The target was a bacterial protein containing an Ogr/Delta-type zinc finger domain, and the sequence used may be just one domain of it. Its site combined short strands and loops, with aromatic, aliphatic and charged side chains.

Target sequence: MLEEQTICSDDVTICPHCNQRMKKWRVPDFSTWSADYFYVCFNDSCPYFVKGWEHMEKTMQQHTSYRHHYDPSRGVCGPLPVYSKTALRGDIIEE

Starting binder, a nanobody: QVQLVESGGGLAKPGGSLRLSCVATGTVFNILGMGWYRQAPGKDRELVAEISFSGRTIYADSVKGRFTISRDDAKNAVYLQMSDLKSEDTAVYYCNIDLALPSSSLPEFAAYWGQGTRVTVSS

Predicted starting complex, target first:
């Protein structure tokens, strides 16, 4: 479904779609996702996120979107699915 | 599959209190978060409160200090204590749950929503 990796930016902490600095997001211990945290683009104006709503509806018949993320444990960038603007925000790590 | 059952809605007067409950049943595991949203007629659905897997809470500005979200992991339940109710709080309230799905490559999630419980605040 959302199996496509995307190209990481040269600075992996910067979203390649909107050029804004991403935030660290705490990955739950119970997940199969091996990283302690991801970098995630939480910019609601990011074109990737904004266009993702229409893309998911057309391709998967789902009313969801995705945000760009970087997984430092694997060195992989790609979509992180979200069902709303507020999804996942509760576990942003503030520095 | 997961089913969410809301209860506790109804009619309240301004300044009153209500407690909403939502119980998740079925194959419930790996909860990323639970929350409450609301939708008034003619408006978009908006966040009211959310509680994450680590227990952190987020509230809409309009309800801070008046509403409290809590969860009971043993019952897979989430609650919304509403105090000092105002006419602006009139809406259908929906609970939701967000589950982390097993994944070998990119992360996958599932979101489930309840059917809603109506809250009416009128003098």
């Amino acid at each position: 479904m959302l199996e496509e990796q995307t190209i990481c930016s040269d600075d992996v902490t910067i979203c390649p779609h909107c050029n804004q600095r991403m935030k660290k997001w705490r990955v739950p211990d119970f997940s199969t996702w091996s990283a302690d945290y991801f970098y995630v683009c939480f910019n609601d104006s990011c074109p990737y996120f904004v266009k993702g709503w229409e893309h998911m509806e057309k391709t998967m018949q789902q009313h969801t979107s995705y945000r760009h993320h970087y997984d430092p444990s694997r060195g992989v960038c790609g979509p992180l699915p979200v069902y709303s603007k507020t999804a996942l925000r509760g576990d942003i790590i503030e520095e | 599959q997961v089913q969410l059952v809301e209860s506790g809605g109804g009619l309240a007067k301004p300044g009153g209190s209500l407690r909403l409950s939502c119980v998740a049943t079925g194959t419930v595991f790996n909860i990323l978060g639970m929350g409450w949203y609301r939708q008034a007629p003619g408006k978009d659905r908006e966040l009211v409160a959310e509680i994450s897997f680590s227990g952190r809470t987020i509230y809409a500005d309009s309800v801070k200090g008046r509403f409290t979200i809590s969860r009971d992991d043993a019952k897979n339940a989430v609650y919304l204590q509403m105090s000092d109710l105002k006419s602006e709080d009139t809406a259908v309230y929906y609970c939701n749950i967000d589950l982390a799905l097993p994944s070998s490559s990119l992360p996958e999630f599932a979101a489930y929503w309840g059917q809603g419980t109506r809250v009416t605040v009128s003098s």

All structures and binding effects here were computed, and none was measured. Numbering runs sequentially along each chain, without an antibody scheme. Mutations are always the binder's, and each mutant was built on and compared with the incumbent, the best design so far.

## Mutant 1

As far as predicted binding went, E108V was detrimental. Glu108, in CDR3, had only grazed the target's Trp33 and Pro81, yet the mutant could not be placed reliably. Such slight contacts did not explain the loss.

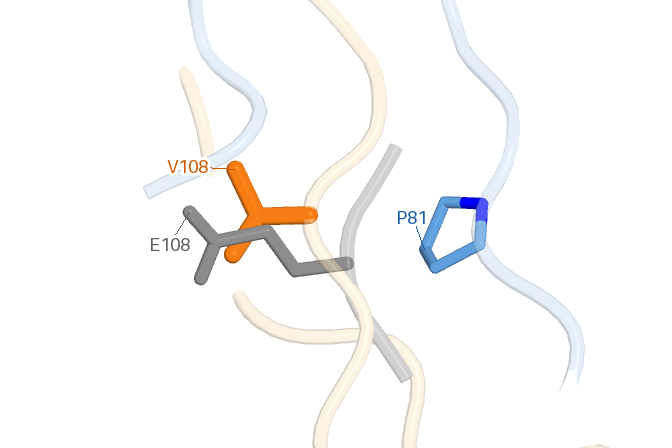
E108V near the target's Pro81, with the old side chain gray, the new one orange and target residues blue. The close-ups each come from a single predicted structure, whose polar contacts are dashed; the discussion ignores those that don't recur across predictions.

## Mutant 2

S52N/R56H/P102T reduced predicted binding. In CDR2, Ser52 had hydrogen-bonded to the target's Asp91 and Arg56 to its Ile92 backbone, while Pro102 only brushed its Thr32. Disturbing those bonds may have mattered, but the new pose was uncertain.

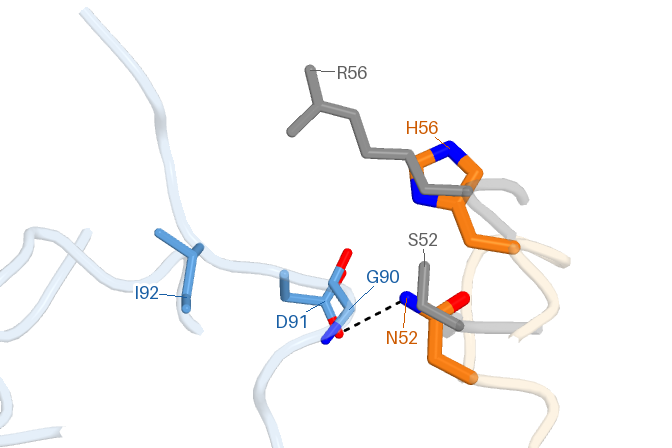
S52N/R56H with the target's Gly90, Asp91 and Ile92.

## Mutant 3

With S52Y/S103L/S104Y/S105Q, the modelled association seemed to deteriorate, and no dependable pose emerged. Ser52 had sat against the target's Gly90, Ser103 had bonded through its backbone to Thr32, and the other two serines had skimmed Arg74. The larger replacements perhaps lacked room.

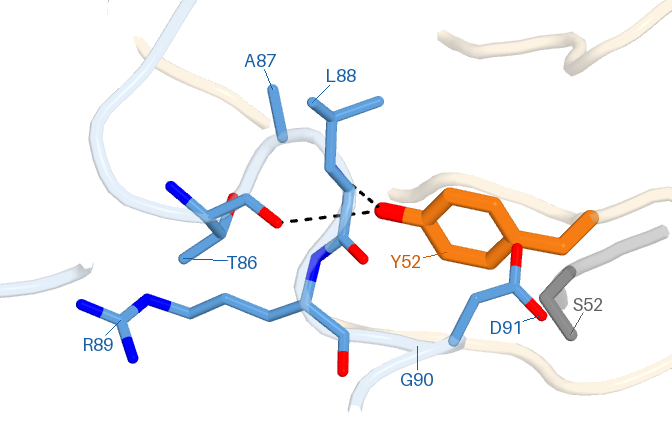
S52Y with the target's Thr86 through Asp91.

## Mutant 4

One would expect L32I/R56Q/L101I/L106V to bind more weakly than the incumbent. Leu32, in CDR1, had rested on the target's Pro28 and Phe30, and Leu106 on Glu3, Glu4 and Pro79. Branching nearer the backbone may have spoiled that fit, though Arg56 changed too and the pose was doubtful.

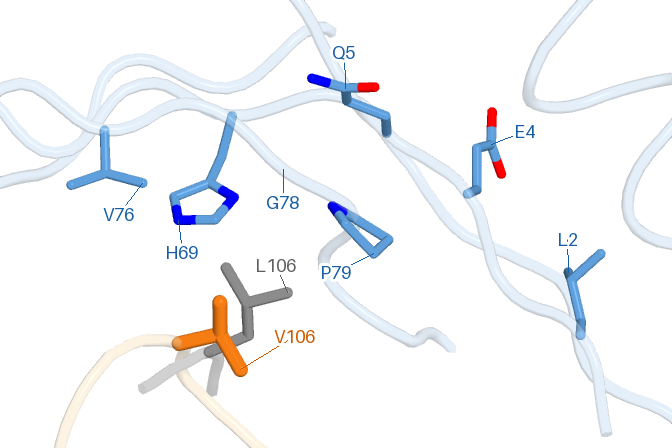
L106V among target residues including Glu4 and Pro79.

## Mutant 5

F53K/R56S/F109L was strongly detrimental to predicted binding. Phe53 had lain against the target's Arg26, Pro28, Phe30 and Asp91, and Phe109 against Trp33, Leu80, Pro81 and Leu88. Lysine beside Arg26 could be unfavorable, but with several mutations and no trustworthy pose, the cause stayed open.

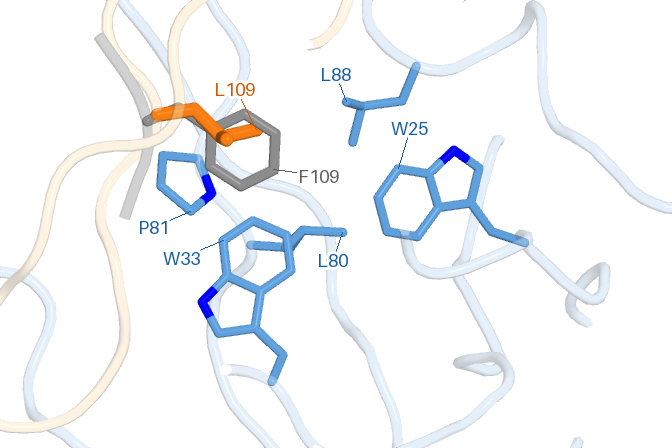
F109L, overlaid on the earlier design's pose, with target residues including Trp33, Leu80 and Leu88.

## Mutant 6

L106F alone lowered predicted binding and left the pose unresolved. A rigid ring may have fitted less well than leucine against the target's Glu3, Glu4 and Pro79.

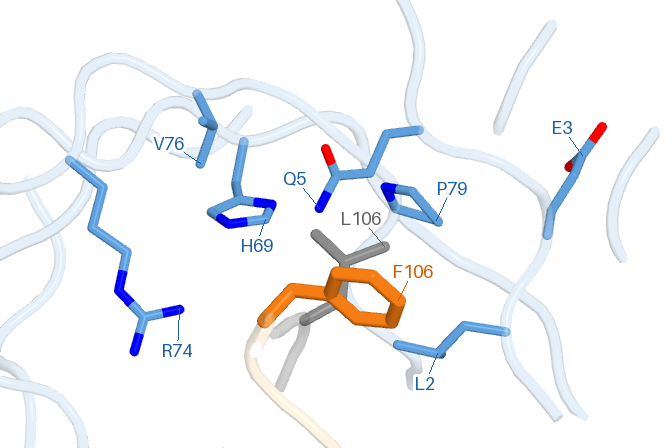
L106F among target residues including Glu3 and Pro79.

## Mutant 7

With S52A/F53Y/L106I/F109L, the computed association appeared to weaken. Alanine lacked the hydroxyl that Ser52 could offer the target's Asp91, and the other mutations reshaped hydrophobic contacts. Without a reliable pose, their effects could not be separated.

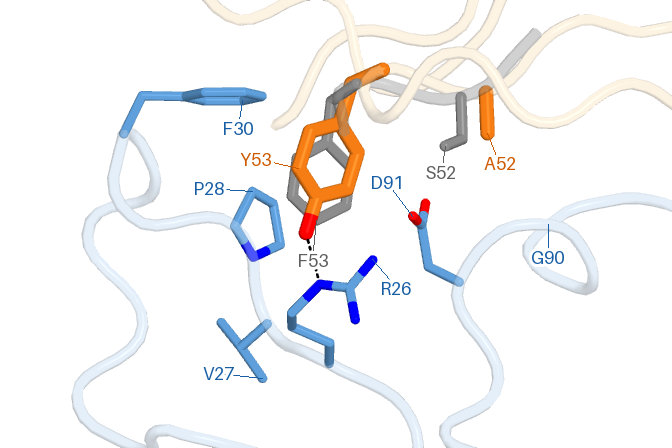
F53Y/S52A with target residues including Arg26, Phe30 and Asp91.

## Mutant 8

A100L/S105R/A111V was expected to bind more tightly and became the incumbent. Where Ala100 had touched only the target's Trp33, leucine also reached Phe30 and Ser31, plausibly covering more of this aromatic patch. Arg105 made a backbone hydrogen bond to the target's Arg74, and Val111 kept alanine's contact with Tyr83. The binder's Ser103 lost its bond to Thr32, and its Phe109 left Trp33. No single mutation could be credited.

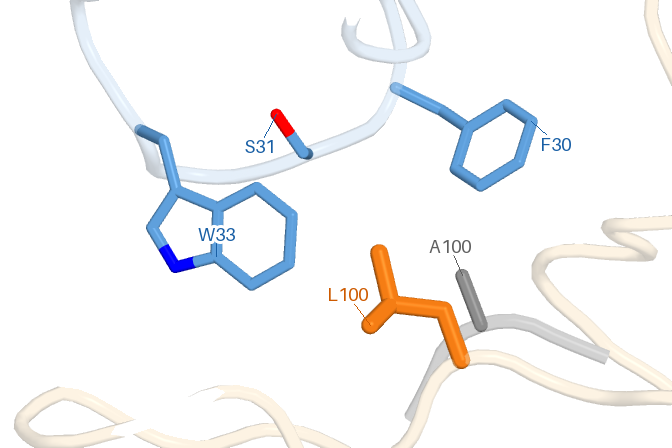
A100L with the target's Phe30, Ser31 and Trp33.

## Mutant 9

For predicted binding, F109T was highly beneficial, and it was carried forward. Phenylalanine had pressed on the target's Leu80, Pro81 and Leu88, whereas threonine scarcely met Pro81. Elsewhere, the binder's Leu32 gained contact with Trp25. The contacts hardly explained so large a gain; perhaps the ring had hindered CDR3 from settling.

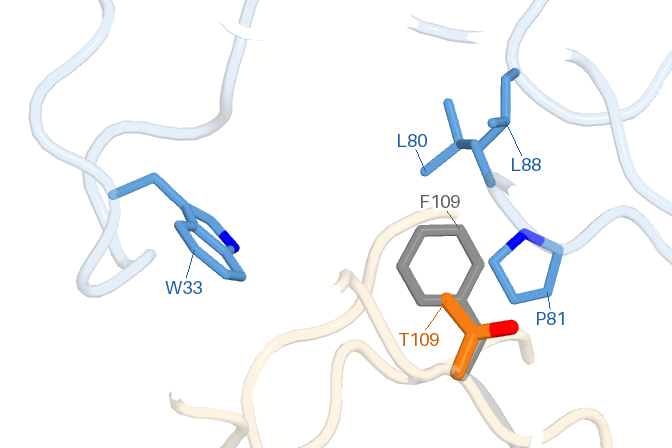
F109T with the target's Trp33, Leu80, Pro81 and Leu88.

## Mutant 10

D98Y/L99R/L106F reduced predicted binding. Asp98 had touched the target's Tyr83; tyrosine added Leu88 and a hydrogen bond to the Pro81 backbone. Position 99 made no lasting contact either way, Phe106 spread from Pro79 onto Glu4, Gln5 and Gly78, and framework Tyr37 lost its bond to the target's Thr86. L106F, already unfavorable alone, may have outweighed any gains.

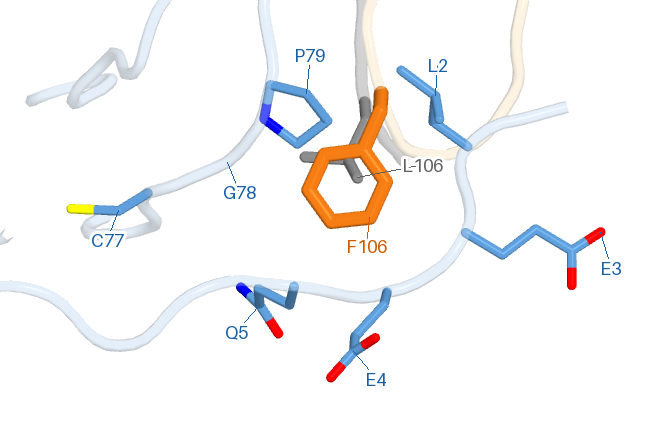
L106F among target residues including Glu4, Gln5, Gly78 and Pro79.

## Mutant 11

With I31F/S54D/P107R, the modelled association seemed to deteriorate sharply, leaving no credible pose. Ile31 had only brushed the target's Phe30, but Ser54 had bonded to Asp91, which aspartate would probably repel. Pro107 had nestled against the target's Trp33, His69 and Leu80, a largely nonpolar spot perhaps unsuited to arginine.

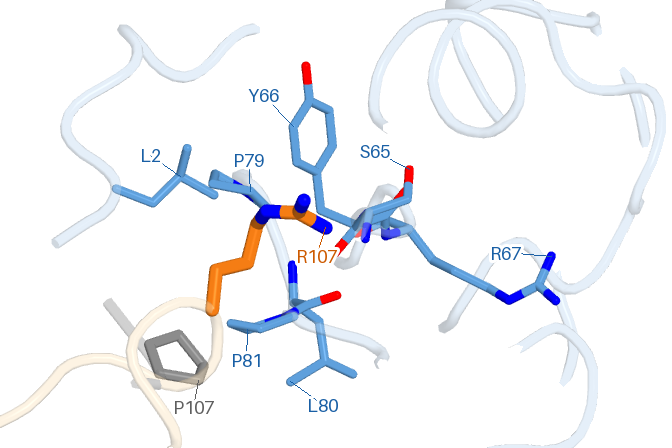
P107R, overlaid on the earlier design's pose, with target residues including Pro79, Leu80 and Pro81.

## Mutant 12

One would expect N30G/T57A/D98Y/P102S to bind more tightly, and it replaced the incumbent. Tyr98 hydrogen-bonded to the backbone of the target's Pro81 and Val82 while lying against Tyr83 and Leu88. Gly30 gave up most of asparagine's contact with the target's Phe30, and positions 57 and 102 had no persistent contacts before or after. The binder's Asn96 gained a bond to Tyr83, while its Tyr37 lost those to Ser84 and Thr86. Tyr98 was a plausible contributor, though not isolated here.

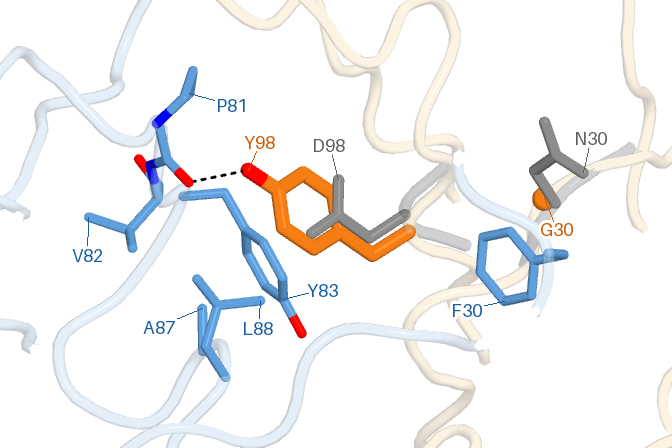
D98Y/N30G with target residues including Phe30, Pro81, Val82 and Tyr83.

## Mutant 13

In predicted binding, F53L/S54L/I58L/T109I was severely detrimental. Leu53 kept the target's Pro28 and Phe30 but lost Arg26 and Val27. Leu54 bonded to Asp91 through its backbone, having no hydroxyl to offer. Leu58 moved from the target's Arg89 to Thr86, while Ile109 stayed on Pro81. The binder also lost its Asn96–Tyr83 and Tyr98–Val82 bonds, suggesting that the disturbance spread beyond CDR2.

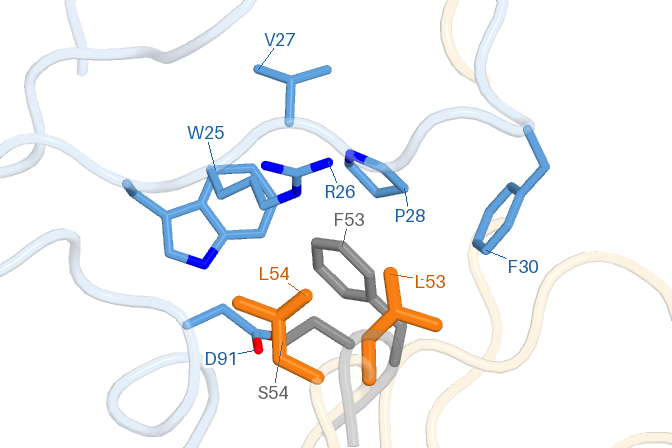
F53L/S54L with target residues including Arg26, Pro28, Phe30 and Asp91.

## Mutant 14

S52R/N96D/L100T/P107V greatly reduced predicted binding, and the complex could not be modelled with confidence. The mutations replaced hydrogen-bond partners of the target's Asp91 and Tyr83, along with both Leu100 and Pro107 on its Trp33. Arginine could in principle pair with Asp91, but may have been too bulky beside Gly90.

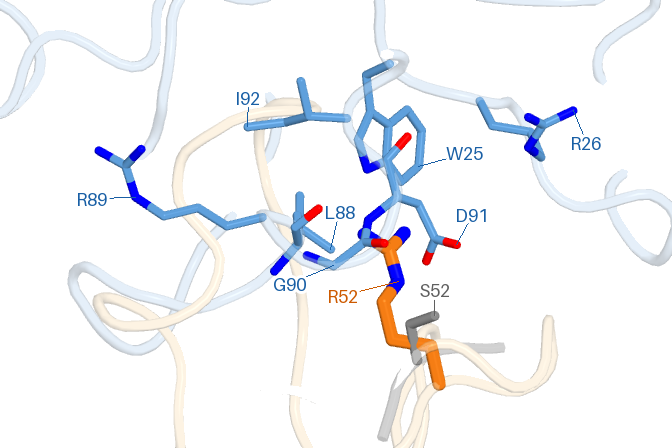
S52R, overlaid on the earlier design's pose, with target residues including Gly90 and Asp91.

## Mutant 15

With Y98H, the computed association seemed to fall off steeply. Histidine still lay against the target's Tyr83 and Leu88 but made neither bond to the Pro81 and Val82 backbone. Ser104 of the binder also lost its bond to Trp33. This single mutation suggested that a ring was insufficient without tyrosine's far-reaching hydroxyl.

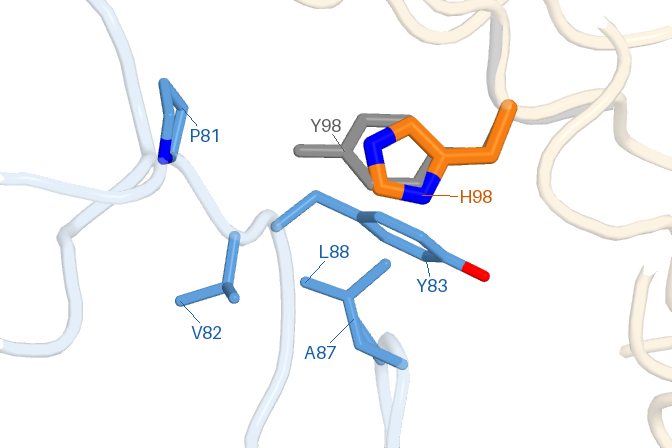
Y98H with target residues including Pro81, Val82, Tyr83 and Leu88.

## Mutant 16

I31M/I58V/Y98G/P107R was expected to bind far more weakly, and its placement was uncertain. Glycine removed the Tyr98 side chain altogether, and arginine replaced the proline resting on the target's Trp33, Leu80 and Pro81. Either might have been costly, although the isoleucines near its Phe30 and Arg89 changed too.

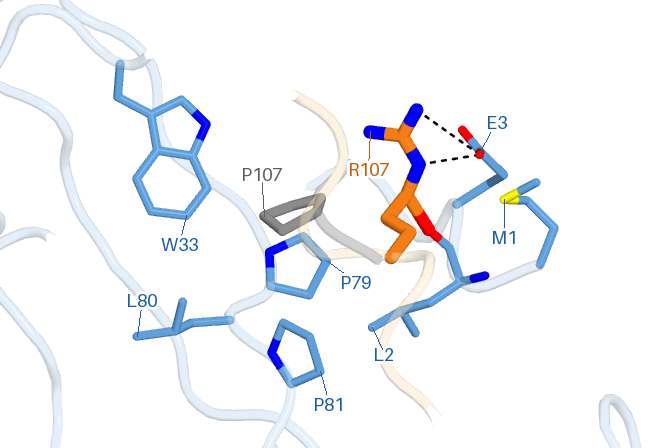
P107R with target residues including Trp33, Leu80 and Pro81.

## Mutant 17

As far as predicted binding went, S104G was neutral, and the incumbent stayed. Glycine kept serine's backbone hydrogen bond to the target's Trp33, so the side chain appeared dispensable.

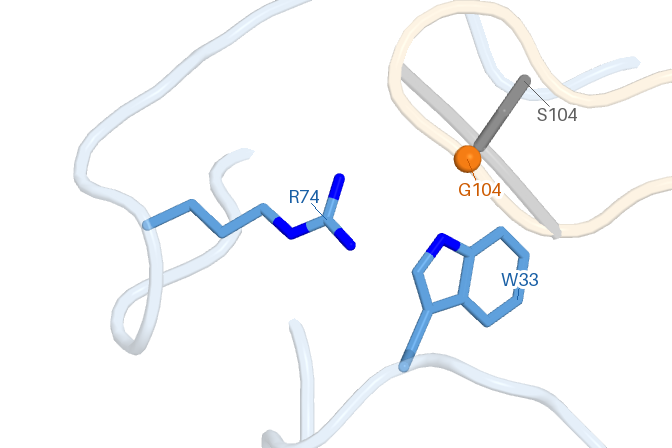
S104G with the target's Trp33 and Arg74.

## The design and its lessons

The best design was mutant 12, carrying N30G/T57A/D98Y/A100L/P102S/S105R/F109T/A111V. It had a confidently modelled interface and was predicted to bind far better than the start.

Final sequence: QVQLVESGGGLAKPGGSLRLSCVATGTVFGILGMGWYRQAPGKDRELVAEISFSGRAIYADSVKGRFTISRDDAKNAVYLQMSDLKSEDTAVYYCNIYLLLSSSRLPETAVYWGQGTRVTVSS

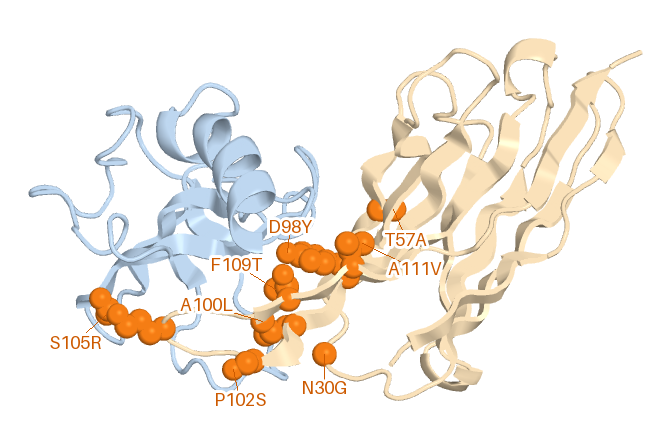
The whole final complex, with the target pale blue, the binder pale orange and side chains that differ from the start as orange spheres.

The predictions favored tyrosine at binder position 98, bonding to the target's Pro81 and Val82 backbone while covering Tyr83 and Leu88, and a small threonine at 109 beside Pro81. Single mutations supported both choices, as well as Glu108 over valine and, in the starting design, Leu106 over phenylalanine.

Evidence from combined mutations was less direct. It favored nonpolar Leu100 and Pro107 around the target's Trp33, aromatic Phe53 across Arg26 to Phe30, and small hydrogen-bond donors, Ser52 and Ser54, at Asp91. Asn96 and Val111 completed the contacts around the target's Tyr83.

The predictions argued against histidine at 98 and phenylalanine at 109 and, more tentatively, against bulk at 52, an acid at 54 and arginine at 107. They favored side chains that fitted the surface and reached its hydrogen-bond partners, even where a larger residue touched more of the target.